A tryptophan on a strand of our target, an HRDC domain-containing protein from Verrucomicrobiota, offers its broad ring to the first helix of a 92-residue minibinder. Elsewhere in the site, a proline, a valine and a phenylalanine of the target meet the binder's sheet.

Target sequence: MPFAFFSIPAAARPEVAAELNAFLRSHRVLRVTQQWHENEGAWAFSVEYVDGVAGTGTPGSDKVDYKETLPPEQFALFARLRTLRKTISEREGTPVFAVFSNAQLAEIVQRGCQTLADLRSIPGVGESRVAKYGVEVLAALQEGGRPA

Starting binder: QLTVESKLNAFIGAGVEAAEFVFKEDFADVSEAVAAIKRIIKKRYPKAKFFEKSRTKNVIEFYLQGDDDSFAFRVERKSPGVYEARYERIPN

Structure prediction before any mutation:
């Protein structure tokens, strides 16, 4: 079994883990172990992975600044959908990403979804979520995008 | 020491997006282990919201939702005093 190794200092800043995180996203990982190295003040990560098999990690692990990447009108709709998502999350007792992820909400506004079928086409959004939340989503989009 | 607290503080503090590790601590059951993890995470993220995904006698899966990200945890009691934790960061 091949292994990859990464050193993470105890007081490391987030960018120190970038190589490890990229590796975790891009490989089929079987096991991750850590050993404390006193002389280095660091955790030695040992990543056991399957050679020649691409990871199933989601590219969305990168932080996306939706305010910068969406046109202002799309960001306004995105923000409305995030508010709706929070309301649903509180109503249902579920985490917000389990209702829709930020990436899914961004896709909904970027594609200009107008129908339940459009929502069903969003990657990772199936019949169950469309049945549960689709009408509310479309209503929120129509209010935010409605011409005067 | 190989405490769950020292590991979580180091890994999450450094921005490690996924980890799977074994820890040995004198918890009575998996529920006590989860309670300890919740306390540790809440020190860093005081407003984090807890959502239980599933529970069996020896395994609890849960989410800790922060402002921009959530953590999906799976905690398993492997044997008395021996636990395995797995987490991954999930963008909200």
């Amino acid at each position: 079994m091949p292994f990859a190794f990464f050193s993470i200092p105890a007081a490391a800043r987030p960018e120190v883990a970038a190589e490890l995180n990229a590796f975790l996203r891009s490989h089929r990982v079987l096991r991750v172990t850590q050993q404390w190295h006193e002389n280095e003040g660091a955790w030695a990560f040992s990543v056991e992975y399957v050679d020649g098999v691409a990871g199933t990690g989601t590219p969305g692990s990168d932080k996306v600044d939706y305010k910068e990447t969406l046109p202002p009108e799309q960001f306004a709709l995105f923000a409305r959908l995030r508010t709706l998502r929070k309301t649903i999350s509180e109503r249902e007792g579920t985490p917000v990403f389990a209702v829709f992820s930020n990436a899914q909400l961004a896709e909904i506004v970027q594609r200009g979804c107008q129908t339940l079928a459009d929502l069903r086409s969003i990657p990772g959004v199936g019949e169950s979520r469309v049945a549960k939340y689709g009408v509310e989503v479309l209503a929120a989009l129509q209010e935010g995008g409605r011409p005067a | 020491q190989l405490t769950v607290e020292s590991k979580l503080n180091a890994f999450i503090g450094a921005g490690v997006e996924a980890a799977e590790f074994v820890f040995k601590e004198d918890f009575a059951d998996v529920s006590e282990a989860v309670a300890a993890i919740k306390r540790i995470i809440k020190k860093r993220y005081p407003k984090a919201k807890f959502f239980e995904k599933s529970r069996t006698k020896n395994v609890i899966e849960f989410y800790l939702q922060g402002d921009d990200d959530s953590f999906a945890f799976r905690v398993e009691r492997k044997s008395p005093g021996v636990y395995e934790a797995r987490y991954e960061r999930i963008p909200n």

Every structure and outcome here is a computed prediction, untested by experiment. Each step makes one swap in the working design, the best binder so far.

According to the prediction, E20Q makes the binder about as good at holding the target as before. E20, on the binder's first strand, only grazes target residues L30 to Q34, while glutamine forms a backbone-to-backbone hydrogen bond with target V32. That brings no clear benefit, so E20 stays.

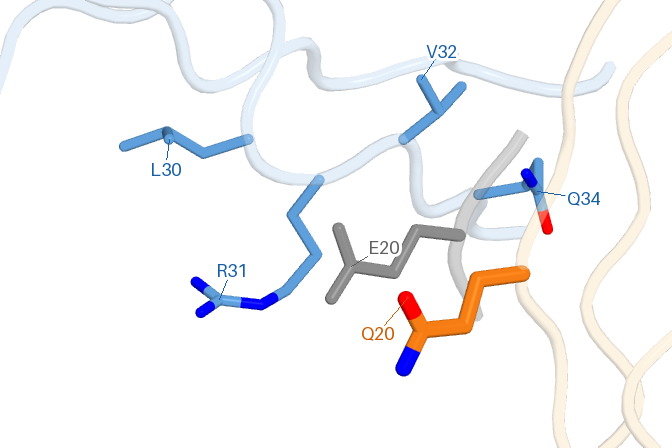
E20Q beside target L30, R31, V32 and Q34, with the old side chain gray, the new one orange and the target's residues blue. Throughout, dashed lines are the polar contacts of just the one model drawn; the text counts only contacts that most of the models share.

E84S, on the binder's fifth strand, has a roughly neutral influence on predicted binding. Neither glutamate nor serine keeps a lasting contact with the target, and the swap is dropped.

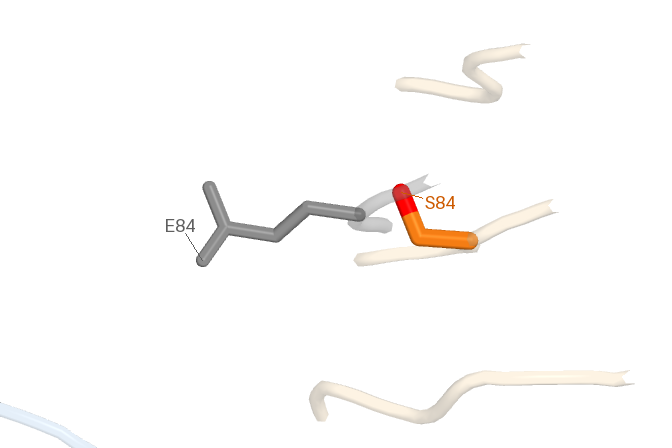
E84S, with no target residue near enough to draw.

With I90E, predicted binding goes down. I90, also on the fifth strand, rests against target F97, whereas glutamate only brushes target K63. Binder Q65 gains a hydrogen bond to target S89, but binder S70 leaves F97 and binder N92 loses its backbone bond to target N102. A charged group is probably a poor partner for the aromatic ring, and I90 stays.

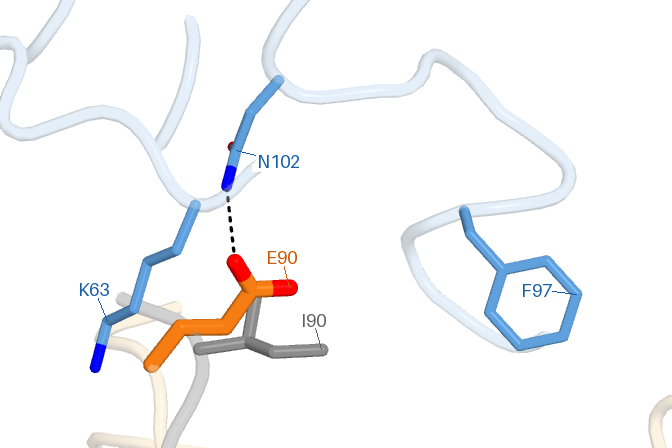
I90E with target K63, F97 and N102.

The prediction has Q65W making the binder worse at holding the target. Q65, on the third strand, touches target V96 and hydrogen-bonds to its backbone. Tryptophan lies against target S89, G93, T94 and P95 instead. The wider contact apparently cannot replace a well-placed amide, so the working design keeps Q65.

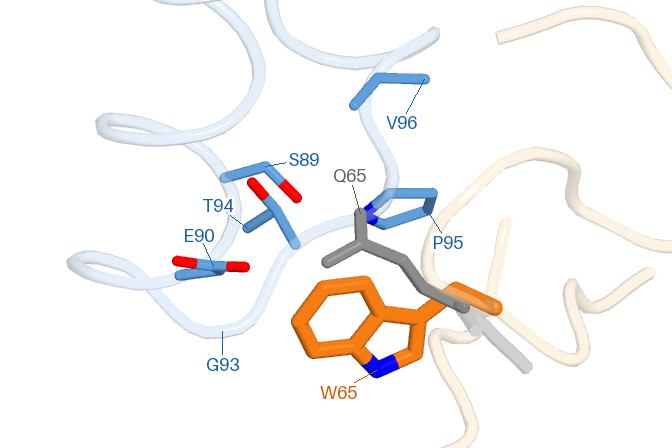
Q65W with target S89, E90 and G93 to V96.

V22N, on the binder's first strand, is predicted to favor binding. Neither residue makes a stable contact with the target, so the interface offers no explanation for the gain. V22N joins the working design.

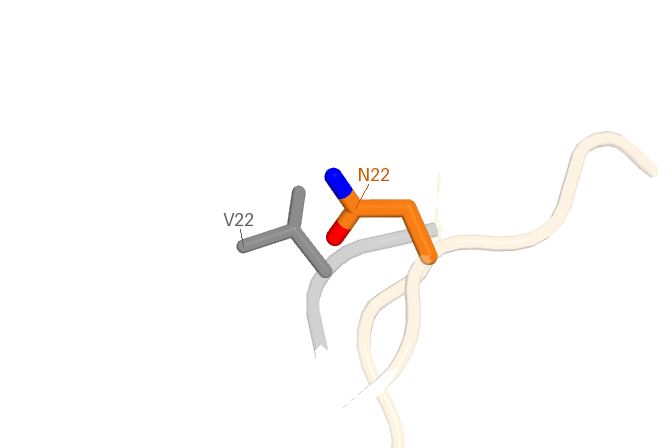
V22N, with no target residue close enough to show.

With S70K, predicted binding falls sharply. The small serine on the fourth strand sits against target F97. The lysine variant cannot be placed reliably on the target, so its contacts are unknown, though a long, charged chain may simply not fit beside that ring. S70 stays.

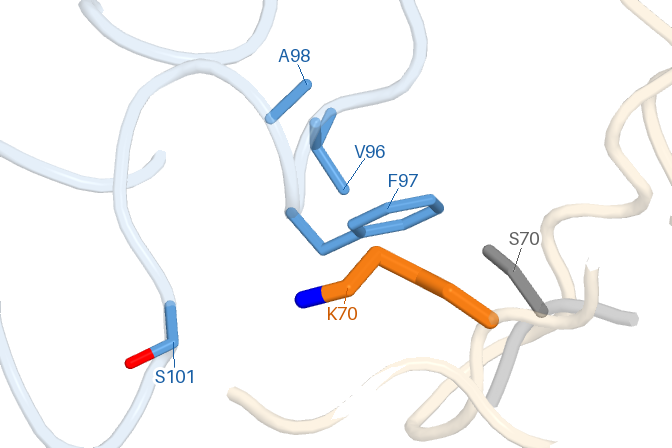
S70K laid onto the earlier design's pose, with target V96, F97, A98 and S101.

According to the prediction, Y63F loosens the binder's hold. Y63, on the third strand, touches target P95 and F97, and without its hydroxyl it keeps only F97. Among other changes, binder S70 leaves F97 and binder K49 loses a salt bridge to target E90, while Q65 gains a bond to target S89. The hydroxyl may help seat this whole patch, and the tyrosine is kept.

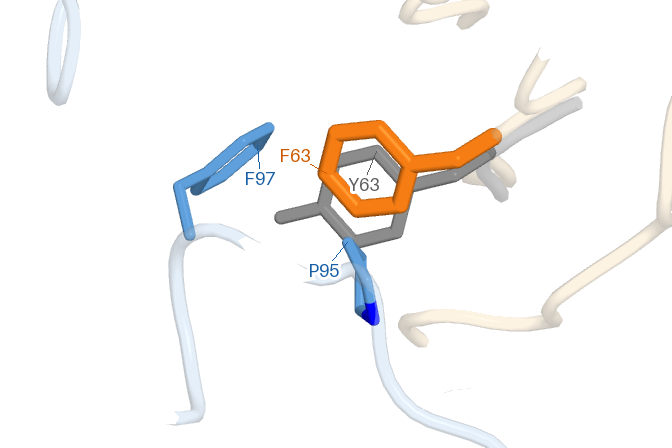
Y63F with target P95 and F97.

F51V, on the second strand, strongly disfavors binding in the model. F51 lies across the target loop of G93, T94 and P95, and valine reaches only the latter two. A short, branched side chain probably cannot cover the loop as a flat ring does. The swap is discarded.

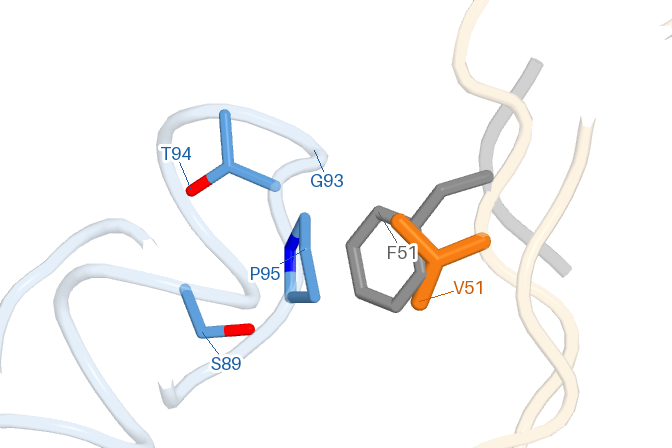
F51V with target S89, G93, T94 and P95.

With F51W, computed binding goes down. Tryptophan touches the same three loop residues, so the contacts alone do not explain the loss. Its larger ring may fit less comfortably, and F51 stays.

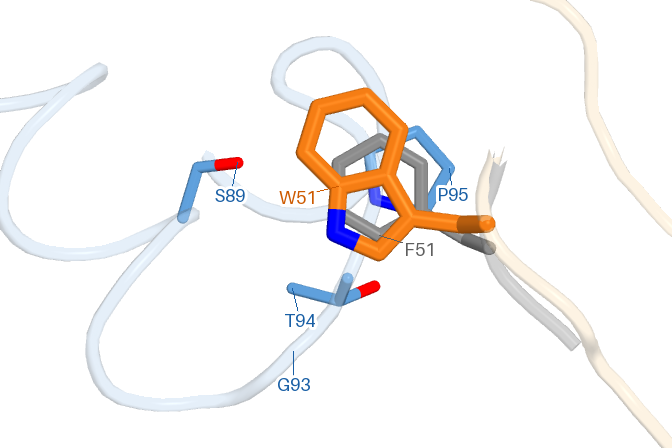
F51W beside target S89 and G93 to P95.

F51L is predicted to make the binder worse at holding the target. Leucine is hydrophobic too, but it retains only the contact with target P95. Together, the three swaps suggest that this loop suits both the size and the flat shape of phenylalanine, which remains in place.

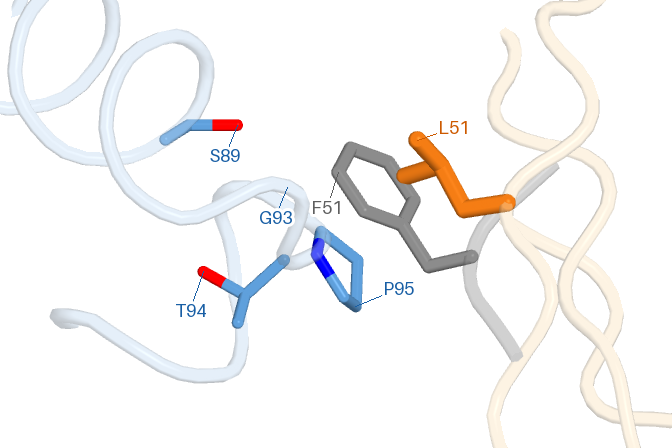
F51L near target S89, G93, T94 and P95.

I90M disfavors binding in the prediction. Methionine still meets target F97, so no lost contact accounts for the result. Taken with I90E, it suggests that the position needs more than a greasy side chain, perhaps the stiffer, branched shape of isoleucine. I90 is retained.

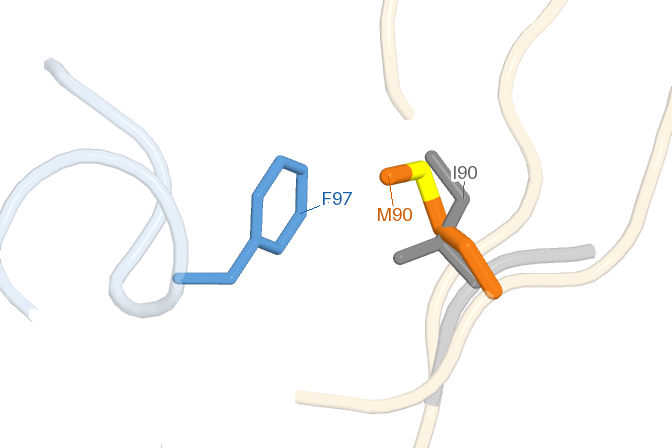
I90M with target F97.

With E17G, predicted binding stays about where it was. E17, in a binder loop, touches target N21, bonds to it through the backbone and forms a salt bridge with target R25, but also sits near the like charge of target D62. Glycine makes a backbone bond to target V29 instead, and the pose shifts. Binder F11 trades target Q34 and W43 for L24, G15 loses its bond to target N21, and L2 and K7 pick up target F45 and Q34, respectively. Gains and losses seem to cancel, and E17 stays.

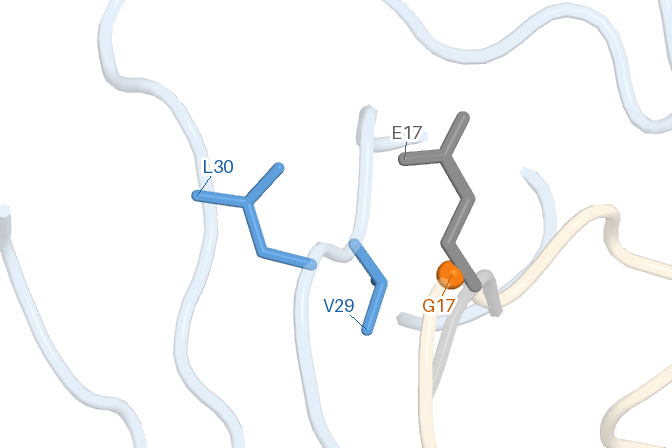
E17G with target V29 and L30, the old binder laid onto the new pose.

According to the prediction, D69M weakens the binder's hold. Neither residue at this fourth-strand position has a steady partner on the target, leaving the cause unclear. The salt bridge from binder K49 to target E90 disappears, which may point to an indirect effect. The swap is dropped.

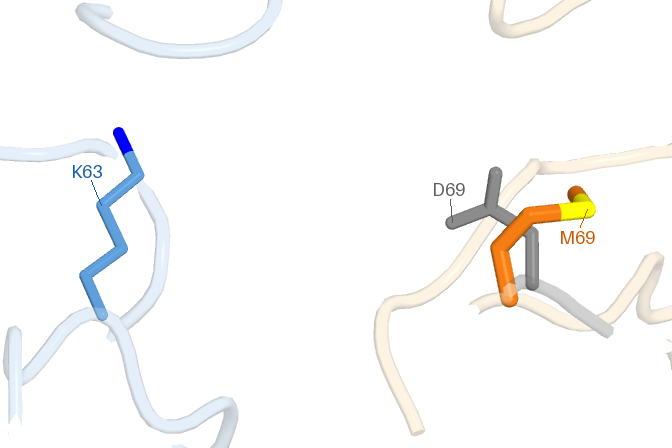
D69M with target K63.

R89E, on the fifth strand, heavily disfavors predicted binding. R89 sits near the positive target R25 but forms a salt bridge with target D62. Glutamate might seem a natural match for R25, yet it finds no lasting partner, and new links from binder D67 and D68 to target R82 do not compensate. The pairing with D62 probably matters more than the nearby repulsion, so R89 stays.

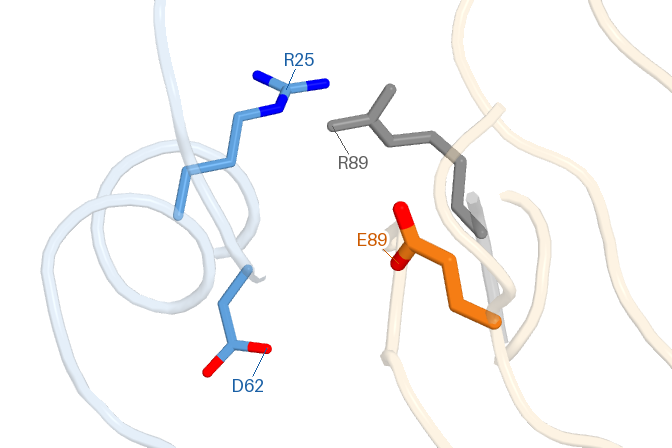
R89E with target R25 and D62.

With E20D, predicted binding goes up. In the current working design, E20 already makes backbone hydrogen bonds with target V32 and Q34. Aspartate keeps both, settles against V32 and adds a side-chain bond to its backbone, while binder E84 gains a salt bridge to target R31. Since the longer glutamine made little difference earlier, the likely advantage is a chain one carbon shorter, which puts the carboxylate beside the target strand. E20D is carried forward with V22N.

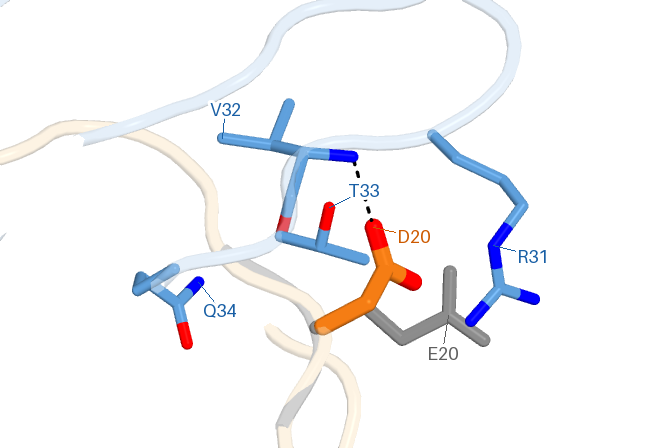
E20D with target R31, V32, T33 and Q34.

The model has E17K making the binder worse at holding the target. Lysine gives up target N21 and R25 for a salt bridge with D62, a contact with L30 and a backbone bond to V29. The pose shifts, taking binder A10 and F11 off target W43 and bringing binder K49 near the like charge of target K86. Glycine also moved the pose, without a clear penalty, so the lost R25 bridge is unlikely to be the whole story. E17 is kept.

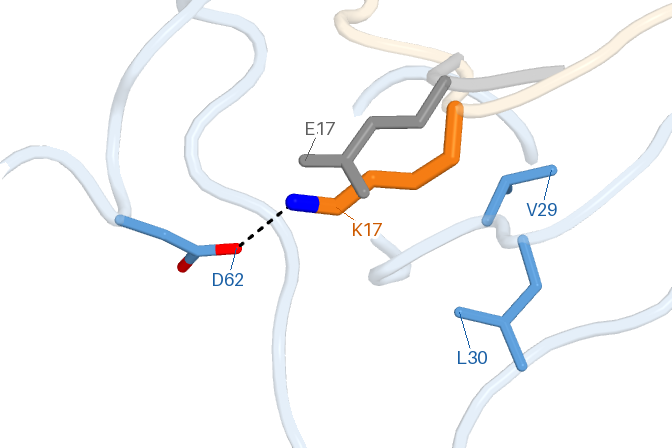
E17K with target V29, L30 and D62, the old binder laid onto the new pose.

F11D, in the first helix, strongly disfavors modelled binding. F11 nestles against target Q34, W43 and F45, and aspartate holds none of them. As the pose shifts, binder A10, G15 and V16 also lose their respective contacts with target W43, N21 and L20. The ring probably anchors this region in a way that a small, water-loving side chain cannot. F11 stays.

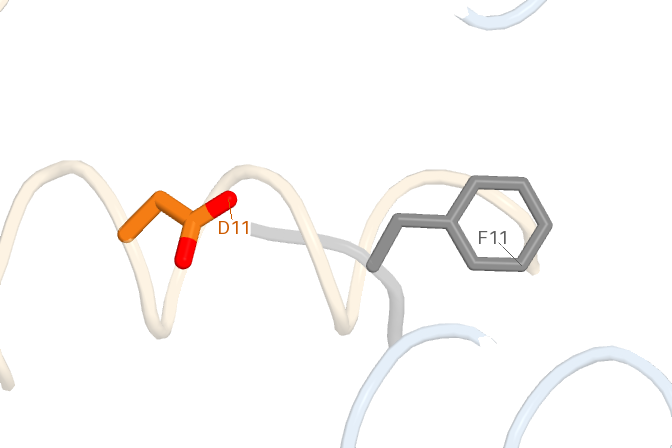
F11D, the old binder laid onto the new pose, with no target residue near enough to draw.

With G15Q, predicted binding drops. The backbone of this loop glycine hydrogen-bonds to target N21, while glutamine has no consistent contact and the binder adopts a different pose. Glycine permits backbone angles that other residues resist, and the loop may depend on them. The swap is set aside.

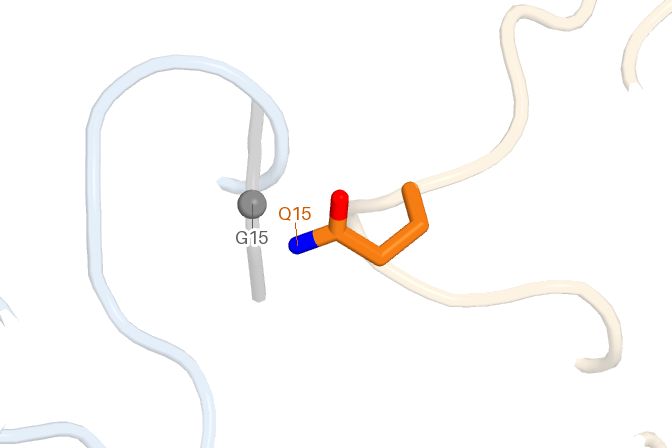
G15Q, the old binder laid onto the new pose, with no target residue close enough to show.

According to the prediction, Q1E leaves the binder's hold about the same. Q1, at the start of the chain, only skims target W36 and W43, and glutamate has no steady contact. Binder A10 also slips off W43 at little apparent cost. The working design is unchanged.

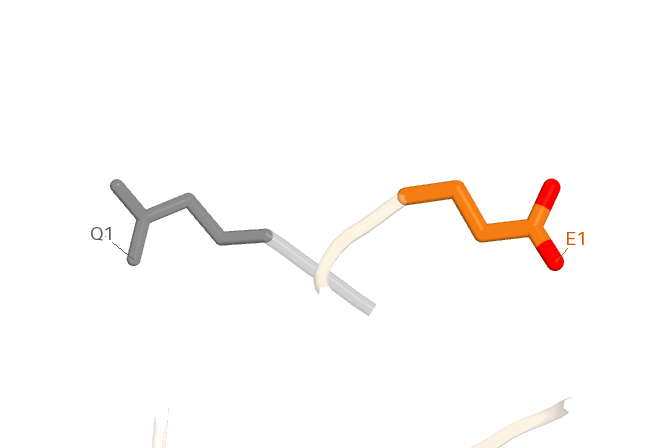
Q1E, the old binder laid onto the new pose, with no target residue in drawing range.

The best design overall is E20D/V22N. It is predicted to be far better than the starting binder, and its interface is modelled with confidence.

Final binder: QLTVESKLNAFIGAGVEAADFNFKEDFADVSEAVAAIKRIIKKRYPKAKFFEKSRTKNVIEFYLQGDDDSFAFRVERKSPGVYEARYERIPN

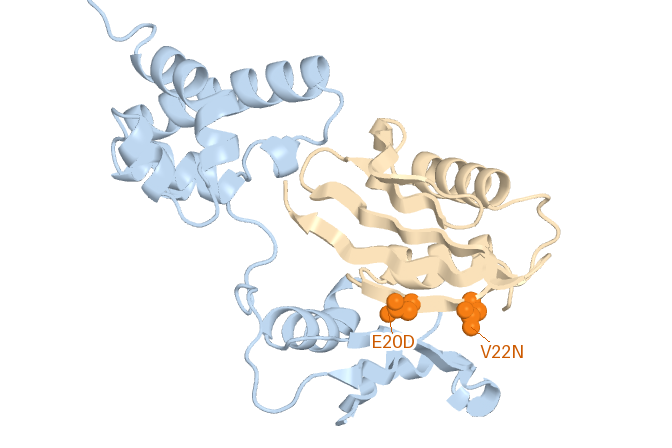
The final complex, with the target pale blue, the binder pale orange and the E20D/V22N side chains as orange spheres.

For this target, the predictions favor a binder that fits two hydrophobic patches closely. Target W43 and F45 take the ring of binder F11. The target stretch from G93 to F97 prefers phenylalanine at binder position 51, tyrosine at 63, a hydrogen-bonding glutamine at 65, a small serine at 70 and a branched isoleucine at 90. Even similar side chains fare worse at 51, 63 and 90.

Around those patches, the predictions favor glycine at binder position 15, a short aspartate at 20 to bond with the backbone of target V32, and arginine at 89 to pair with target D62. Asparagine at 22 helps for reasons the contacts do not reveal. The changes to avoid most are a charge in place of F11, a long charged chain at 70, a small side chain at 51 and a reversed charge at 89.